# Changes to a minibinder against a Eubacteriales nuclease domain

The target is the Phage-Barnase-EndoU-ColicinE5/D-RelE like nuclease 3 domain-containing protein from Eubacteriales.

Target sequence: MNSHDNLFPVGIYNSLFNKILSITLPCGKIYQSGGLHKHISNRHPDCLKYLNSIPDIIDSPDYIGINPHEAKSIELVKKYDSNILVGIKLDLSKNYLYVASLYEISDAKVNRRLHGGRLKPFKKC

Starting binder: MAFSEKEVEELFEEMLNFEGFSEGQKKNVRKMIKKYRSLSDEEKRQKYLQFMRNPLEFAKKEEAKQ

Predicted complex (target, then binder):
């Protein structure tokens, strides 16, 4: 294991995400690199308190969707005091899923994305 | 629970390889892993989430139960 692959597992990809969104990401472990904390502290410092919530967001998101500008990715949204979005991407070279982003989105943005079809309610099928 | 017991057990073992755990903490978490399949579905979900949220804090609580 090389030092650049210090990947920390934070969840398991639910196969229902593929069914609901009609996509084919691999159903396996989702990782977080050691650099995510630094990335969030630089870009979205108010969201650092939600780092420990990533497992809950993966386990039981309120909404799921696809960012139309990013291939091989998924967005998971969970409502706390704010709506928290976790972006997950497939690393094509090493073929694993990882948390790429963590940030807040407004209720208005969630509602627009629901009406536009970018986000869908997450439910058991 | 949506995930297989085997997948969760493997994930717990993978996380114990991360730095910060004492050997005593690893031993106590492994005792919980051995019992994981006998837990109710809700207990399994809660143990999984408790561990994934804060693995070191979880390991400290498991150690204190001794």
């Amino acid at each position: 294991m090389n030092s650049h692959d210090n990947l920390f597992p934070v969840g398991i990809y639910n196969s229902l995400f593929n069914k609901i969104l009609s996509i084919t990401l691999p159903c396996g472990k989702i990782y977080q690199s050691g650099g995510l904390h630094k990335h969030i502290s630089n870009r979205h410092p108010d969201c650092l308190k939600y780092l420990n919530s990533i497992p809950d967001i993966i386990d039981s998101p309120d909404y799921i969707g696809i960012n139309p500008h990013e291939a091989k990715s998924i967005e998971l949204v969970k409502k706390y005091d704010s709506n928290i979005l976790v972006g997950i991407k497939l690393d094509l070279s090493k073929n694993y899923l990882y948390v790429a982003s963590l940030y807040e989105i407004s209720d208005a943005k969630v509602n627009r994305r629901l009406h536009g079809g970018r986000l869908k309610p997450f439910k058991k099928c | 629970m949506a995930f297989s017991e085997k997948e969760v057990e493997e994930l717990f073992e993978e996380m114990l390889n991360f730095e910060g755990f004492s050997e005593g903490q690893k031993k106590n978490v492994r005792k919980m892993i051995k019992k994981y399949r006998s837990l109710s579905d809700e207990e399994k979900r809660q143990k999984y989430l408790q561990f994934m949220r804060n693995p070191l804090e979880f390991a400290k609580k498991e150690e204190a139960k001794q």

Structures and outcomes alike are computed: every verdict on binding comes from scoring a predicted interface, not from measurement.

## Round 1: aspartate in place of Glu7, glutamine in place of Phe18

With these two binder changes, predicted affinity holds about level, and the starting design remains the running best. Position 7, in helix 1, only grazes target Ile12 with either acid. In a loop, Phe18 rests against target Phe8, whereas glutamine just brushes Leu7 and Phe8. That aromatic contact appears dispensable here.

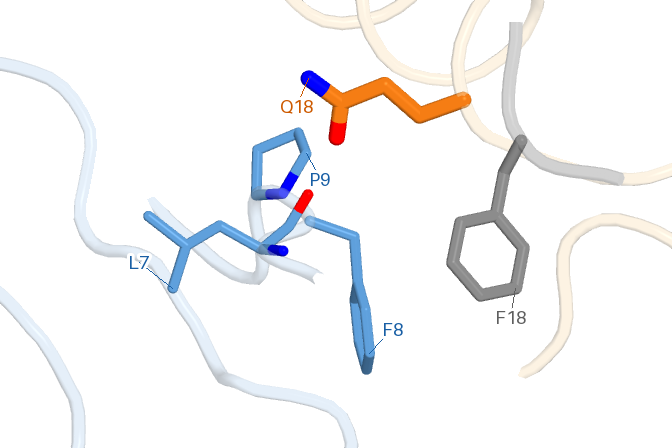
Glutamine in place of Phe18 near target Leu7, Phe8 and Pro9, with the old side chain gray, the new one orange and target residues blue. Each close-up shows one of several predicted models, with close polar atoms joined by dashes; the text follows the consensus of the predictions, so the two can differ.

## Round 2: tyrosine in place of Phe3

Predicted affinity rises. This binder loop residue keeps its ring against target Ile12 and gains a hydrogen bond to target Asp59. The added hydroxyl probably explains the gain, letting one side chain serve both a nonpolar and an acidic partner. Tyr3 joins the running best.

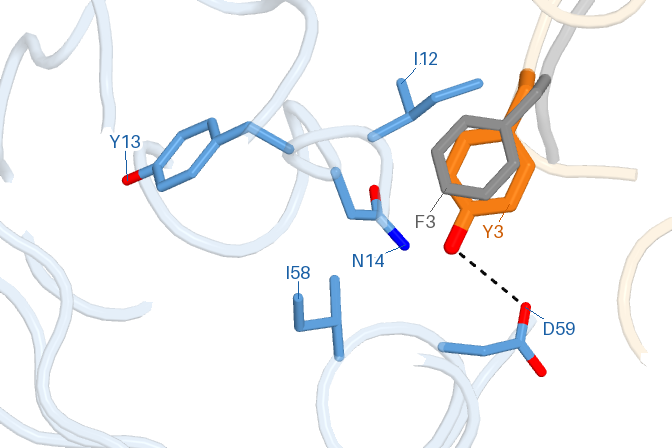
Tyrosine in place of Phe3, with target Ile12 and Asp59.

## Round 3: isoleucine in place of Val8, asparagine in place of Glu14

The variant is far inferior by the score and has no reliable placement on the target. Both changes lie in helix 1. Val8 only skims target Ile12, while Glu14 touches target Pro9, forms a salt bridge with Lys29 and hydrogen-bonds to Tyr31. Position 14 has more to lose, but this pair cannot separate the effects.

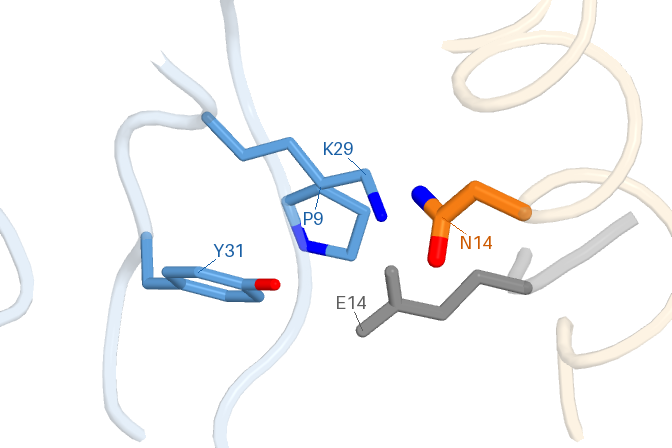
Asparagine in place of Glu14, overlaid on the earlier pose, with target Pro9, Lys29 and Tyr31.

## Round 4: isoleucine in place of Leu49

Predicted affinity falls sharply, and the binding mode becomes uncertain. Leu49, in the binder's helix 3, lies against target Asp59. Isoleucine is equally large but branches nearer the backbone, which may suit the helix or this contact poorly.

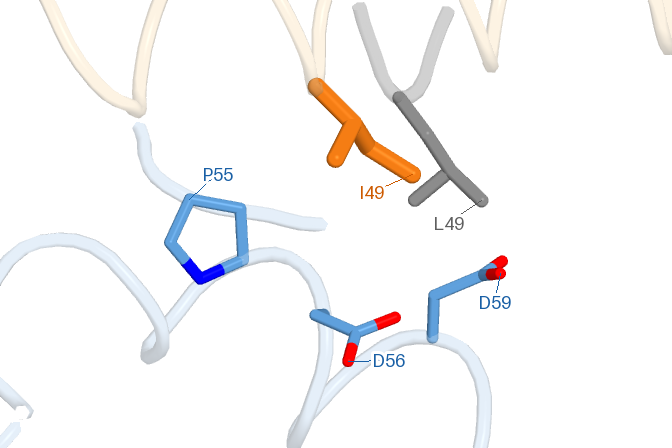
Isoleucine in place of Leu49, with target Pro55, Asp56 and Asp59.

## Round 5: isoleucine in place of Tyr3, serine in place of Glu7

Together these make the design much inferior by the score, with no dependable pose. In the running best, both binder residues lean on target Ile12, and Tyr3 also bonds to Asp59. Isoleucine cannot supply that hydrogen bond and serine offers little surface, so either could contribute.

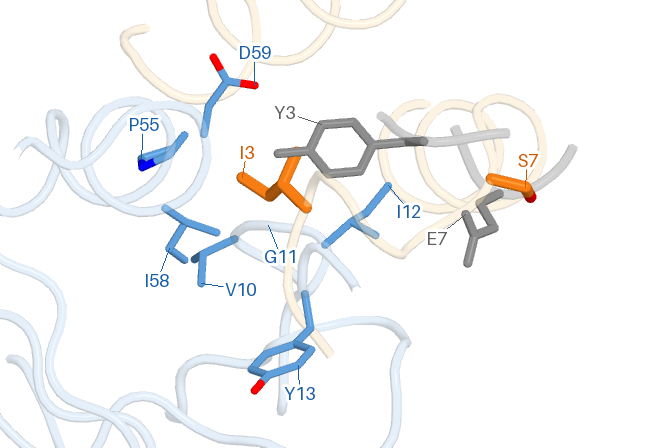
Isoleucine in place of Tyr3 and serine in place of Glu7, overlaid on the earlier pose, near target Ile12 and Asp59.

## Round 6: asparagine in place of Glu14

Predicted affinity again falls steeply and the placement is unreliable, so this change suffices without the isoleucine of round 3. Shorter and uncharged, asparagine cannot form the salt bridge to target Lys29 and may not reach Tyr31.

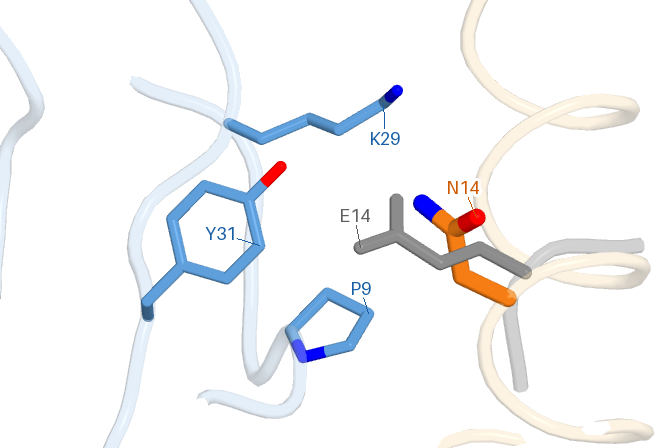
Asparagine in place of Glu14, set on the earlier pose, beside target Pro9, Lys29 and Tyr31.

## Round 7: phenylalanine in place of Tyr3, lysine in place of Arg45

By the score this pair is far inferior, and no trustworthy complex emerges. Both original residues engage target Asp59, Tyr3 by a hydrogen bond and Arg45, from helix 3, by a salt bridge. The starting design docks with Phe3, which suggests that lysine, though still positive, poorly replaces arginine's broad guanidinium group.

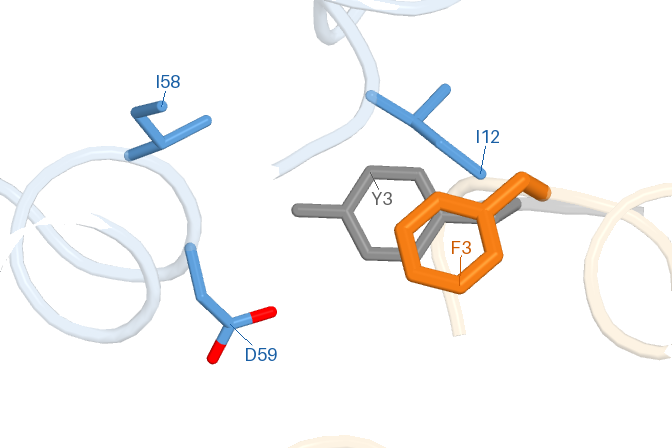
Phenylalanine in place of Tyr3, with target Ile12, Ile58 and Asp59.

## Round 8: serine in place of Glu14

Predicted affinity falls, though less than with asparagine. Serine only brushes target Pro9 and Lys29, losing the salt bridge and the hydrogen bond to Tyr31, while binder Leu11 gains contact with Lys29. Both replacements point to a need for glutamate's reach and charge.

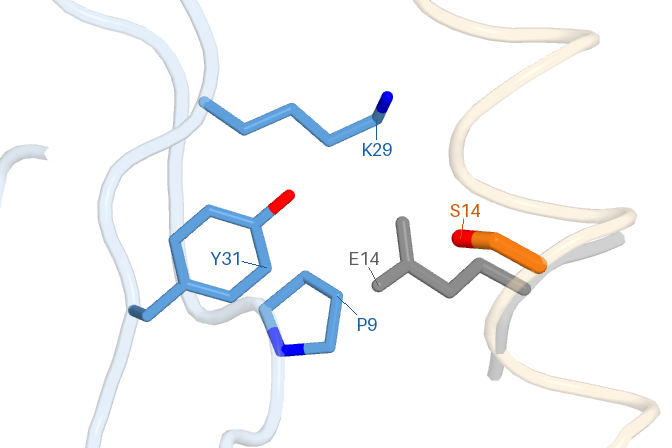
Serine in place of Glu14, with target Pro9, Lys29 and Tyr31.

## Round 9: asparagine in place of Arg45

The result is a large fall in predicted affinity and an unresolved pose. Arg45 sits close to the like charge of target Lys124, but its salt bridge to Asp59 apparently outweighs any repulsion. A short, neutral amide cannot make that bridge.

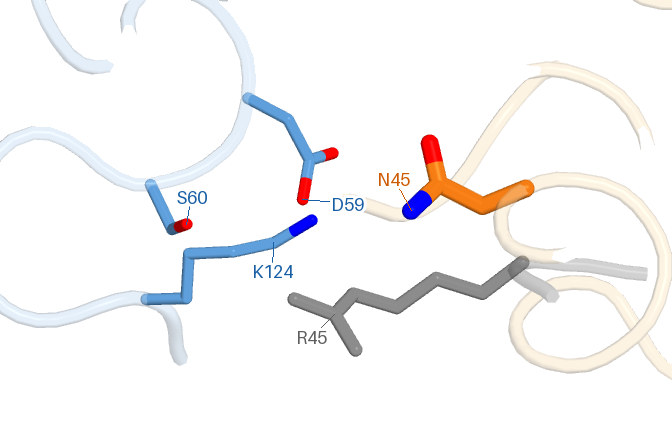
Asparagine in place of Arg45, overlaid on the earlier pose, with target Asp59, Ser60 and Lys124.

## Round 10: aspartate in place of Glu7, lysine in place of Leu11

This design is markedly inferior by the score and cannot be placed with confidence. In helix 1, Glu7 contacts target Ile12, and Leu11 covers Pro9 and Ile12. Asp7 appears tolerable in round 1, so suspicion falls on lysine, which would bring charge to a nonpolar patch, though it is not tested alone.

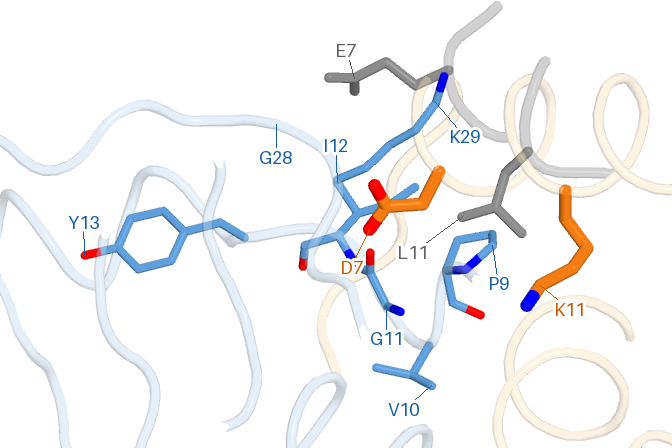
Lysine in place of Leu11 and aspartate in place of Glu7, overlaid on the earlier pose, near target Pro9, Ile12 and Lys29.

## Round 11: leucine in place of Glu7, alanine in place of Asn28

The variant is superior by the score, and both changes enter the running best. Leu7 keeps the contact with target Ile12 and extends to Lys29. Binder Glu10 gains a salt bridge to that lysine, and binder Tyr48 now meets Ile12. Position 28, in helix 2, has no lasting target contact before or after. Added nonpolar packing is a plausible explanation, but neither change is isolated.

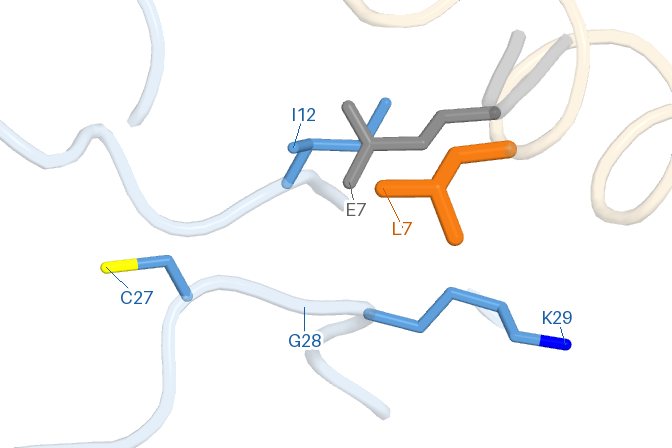
Leucine in place of Glu7, with target Ile12 and Lys29.

## Round 12: isoleucine in place of Glu10

Predicted affinity falls a long way, leaving the pose in doubt. Glu10, in helix 1, is one of two binder acids paired with target Lys29. Isoleucine removes that attraction, which seems to matter in this design.

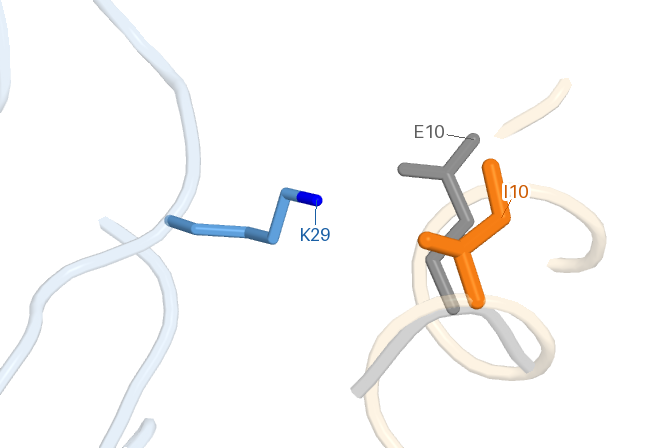
Isoleucine in place of Glu10, overlaid on the earlier pose, with target Lys29.

## Round 13: isoleucine in place of Tyr48

The score rates this change as far inferior. From helix 3, Tyr48 presses against target Ile12 and hydrogen-bonds to its backbone; isoleucine keeps no steady contact, probably for lack of reach and a hydroxyl. Binder Met52 gains contact with target Gly11, but binder Arg53 stops packing against Asp56.

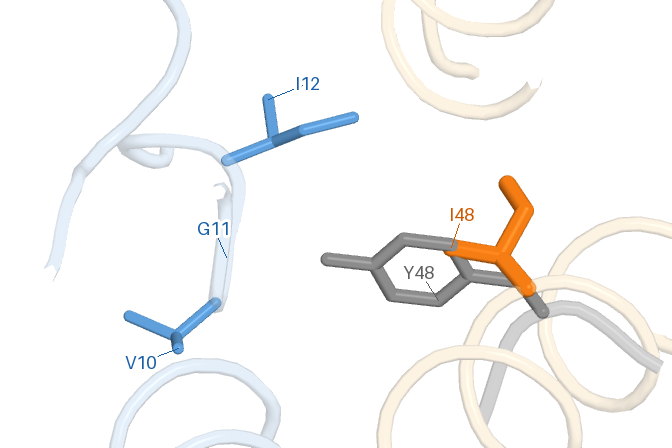
Isoleucine in place of Tyr48, with target Val10, Gly11 and Ile12.

## Round 14: phenylalanine in place of Leu7, leucine in place of Arg53

Predicted affinity falls heavily, with no convincing docking arrangement. Leu7 lies against target Ile12 and Lys29, where a ring might be too bulky. Arg53, in helix 3, makes a salt bridge to target Asp56 that leucine cannot. Either change could be responsible.

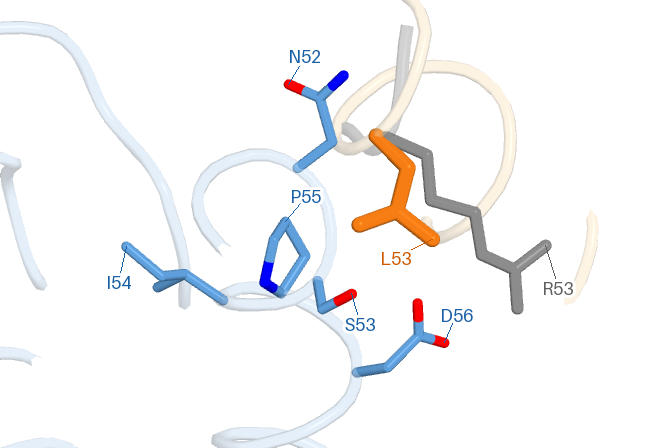
Leucine in place of Arg53, overlaid on the earlier pose, near target Pro55 and Asp56.

## Round 15: phenylalanine in place of Val8

The design is substantially inferior by the score. Valine only grazes target Ile12, and phenylalanine finds no lasting partner on the target. Binder Tyr48 loses its packing with Ile12, although binder Arg45 gains packing with target Asp59. The larger ring may disturb how the binder's helices sit together.

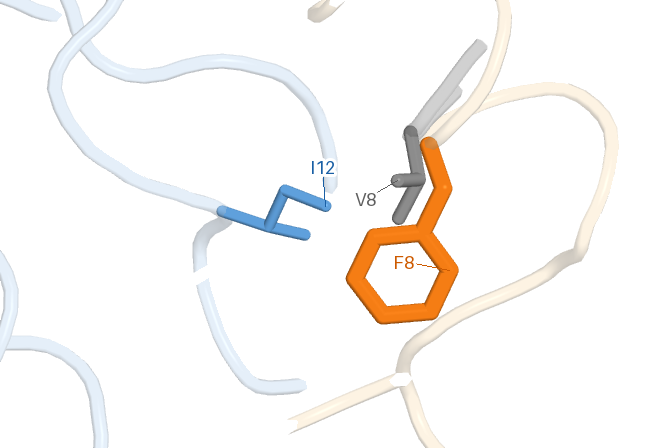
Phenylalanine in place of Val8, with target Ile12.

## Round 16: phenylalanine in place of Tyr3, tyrosine in place of Phe18

Predicted affinity falls. Tyr18 hydrogen-bonds to the backbone of target Leu7 and Phe8 and adds contact with Pro9, leaving Asn6. Phe3, however, loses the Ile12 contact and the bond to Asp59, merely skimming Asp59 and Lys124. The bridge from binder Glu10 to target Lys29 and the packing of binder Arg53 against Asp56 also disappear. These losses seem to outweigh the new bonds; the effect of Tyr18 alone is unknown.

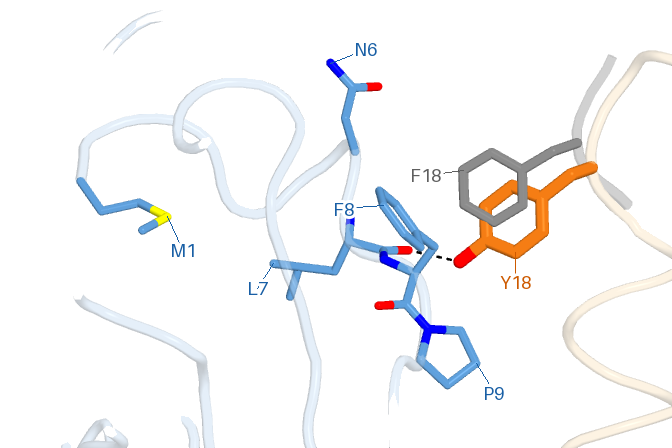
Tyrosine in place of Phe18, with target Asn6, Leu7, Phe8 and Pro9.

## Round 17: isoleucine in place of Leu11

Predicted affinity rises, and Ile11 is carried into the running best. Both side chains touch target Pro9, Ile12 and Lys29, so the contacts do not explain the gain. Isoleucine's shape may simply fit this patch more closely.

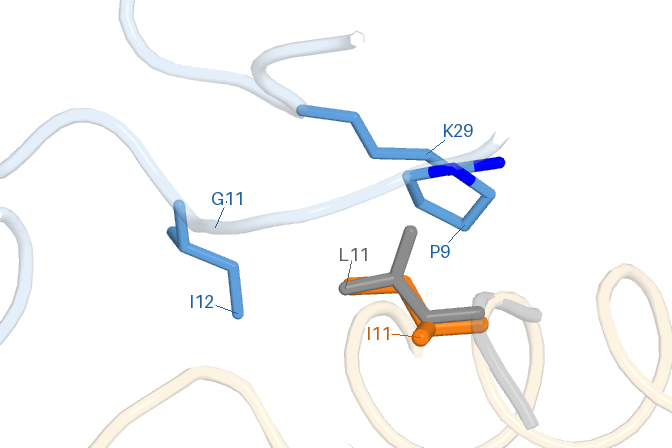
Isoleucine in place of Leu11, with target Pro9, Ile12 and Lys29.

## Round 18: leucine in place of Glu10

This variant is greatly inferior by the score, and its placement is uncertain. Leucine suits a helix better than the isoleucine of round 12, yet it too gives up the salt bridge to target Lys29. Lost charge is the likely common cause.

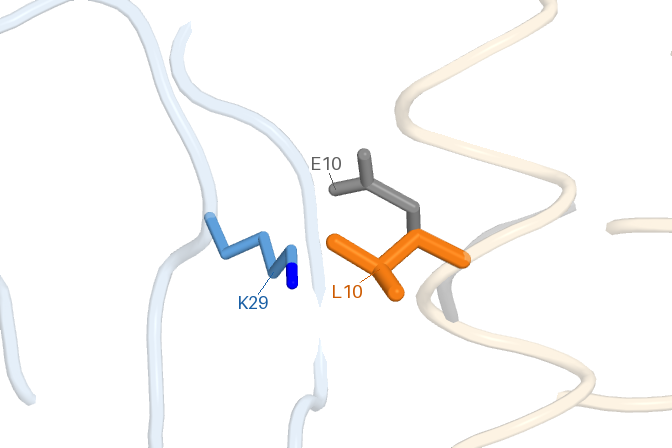
Leucine in place of Glu10, overlaid on the earlier pose, with target Lys29.

## The final design

The overall best is the design from round 17, carrying Tyr3, Leu7, Ile11 and Ala28. Its predicted affinity is far above that of the start, and its interface is modelled with confidence.

Final binder: MAYSEKLVEEIFEEMLNFEGFSEGQKKAVRKMIKKYRSLSDEEKRQKYLQFMRNPLEFAKKEEAKQ

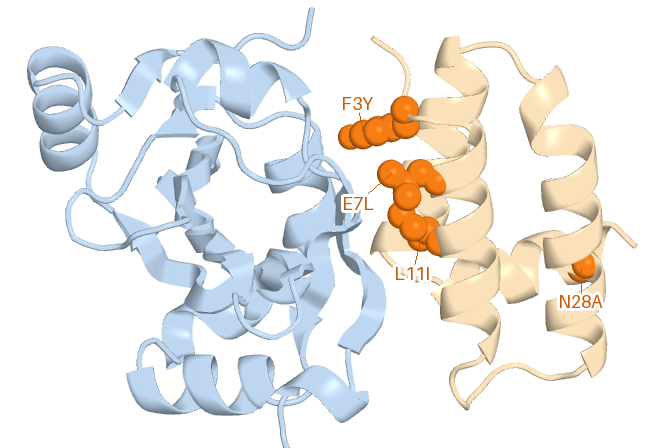
The whole final complex, with the target pale blue, the binder pale orange and side chains that differ from the start as orange spheres.

## What this target wants from a binder

The predictions favor nonpolar cover for the target's strand residues Pro9 and Ile12. Binder Leu7, Ile11 and Met15 supply it, along with tyrosines at 3 and 48, whose hydroxyls can reach target Asp59 and the Ile12 backbone, respectively. Binder Phe18 meets target Phe8 but appears less critical, and Met52, never varied, covers target Val10 and Pro55.

Around this patch, the predictions favor long, complementary charged side chains. Binder Glu10 and Glu14 pair with target Lys29, with Glu14 also bonding to Tyr31. Binder Arg45 and Arg53 pair with target Asp59 and Asp56, and Leu49 sits against Asp59.

The changes to avoid, by these predictions, are neutral residues at binder positions 10, 14 or 45, removal of the tyrosines at 3 or 48, isoleucine at 49 and a bulky ring at 8. Lysine at 11 or 45, phenylalanine at 7 and leucine at 53 also look unfavorable, though each appears only alongside another change.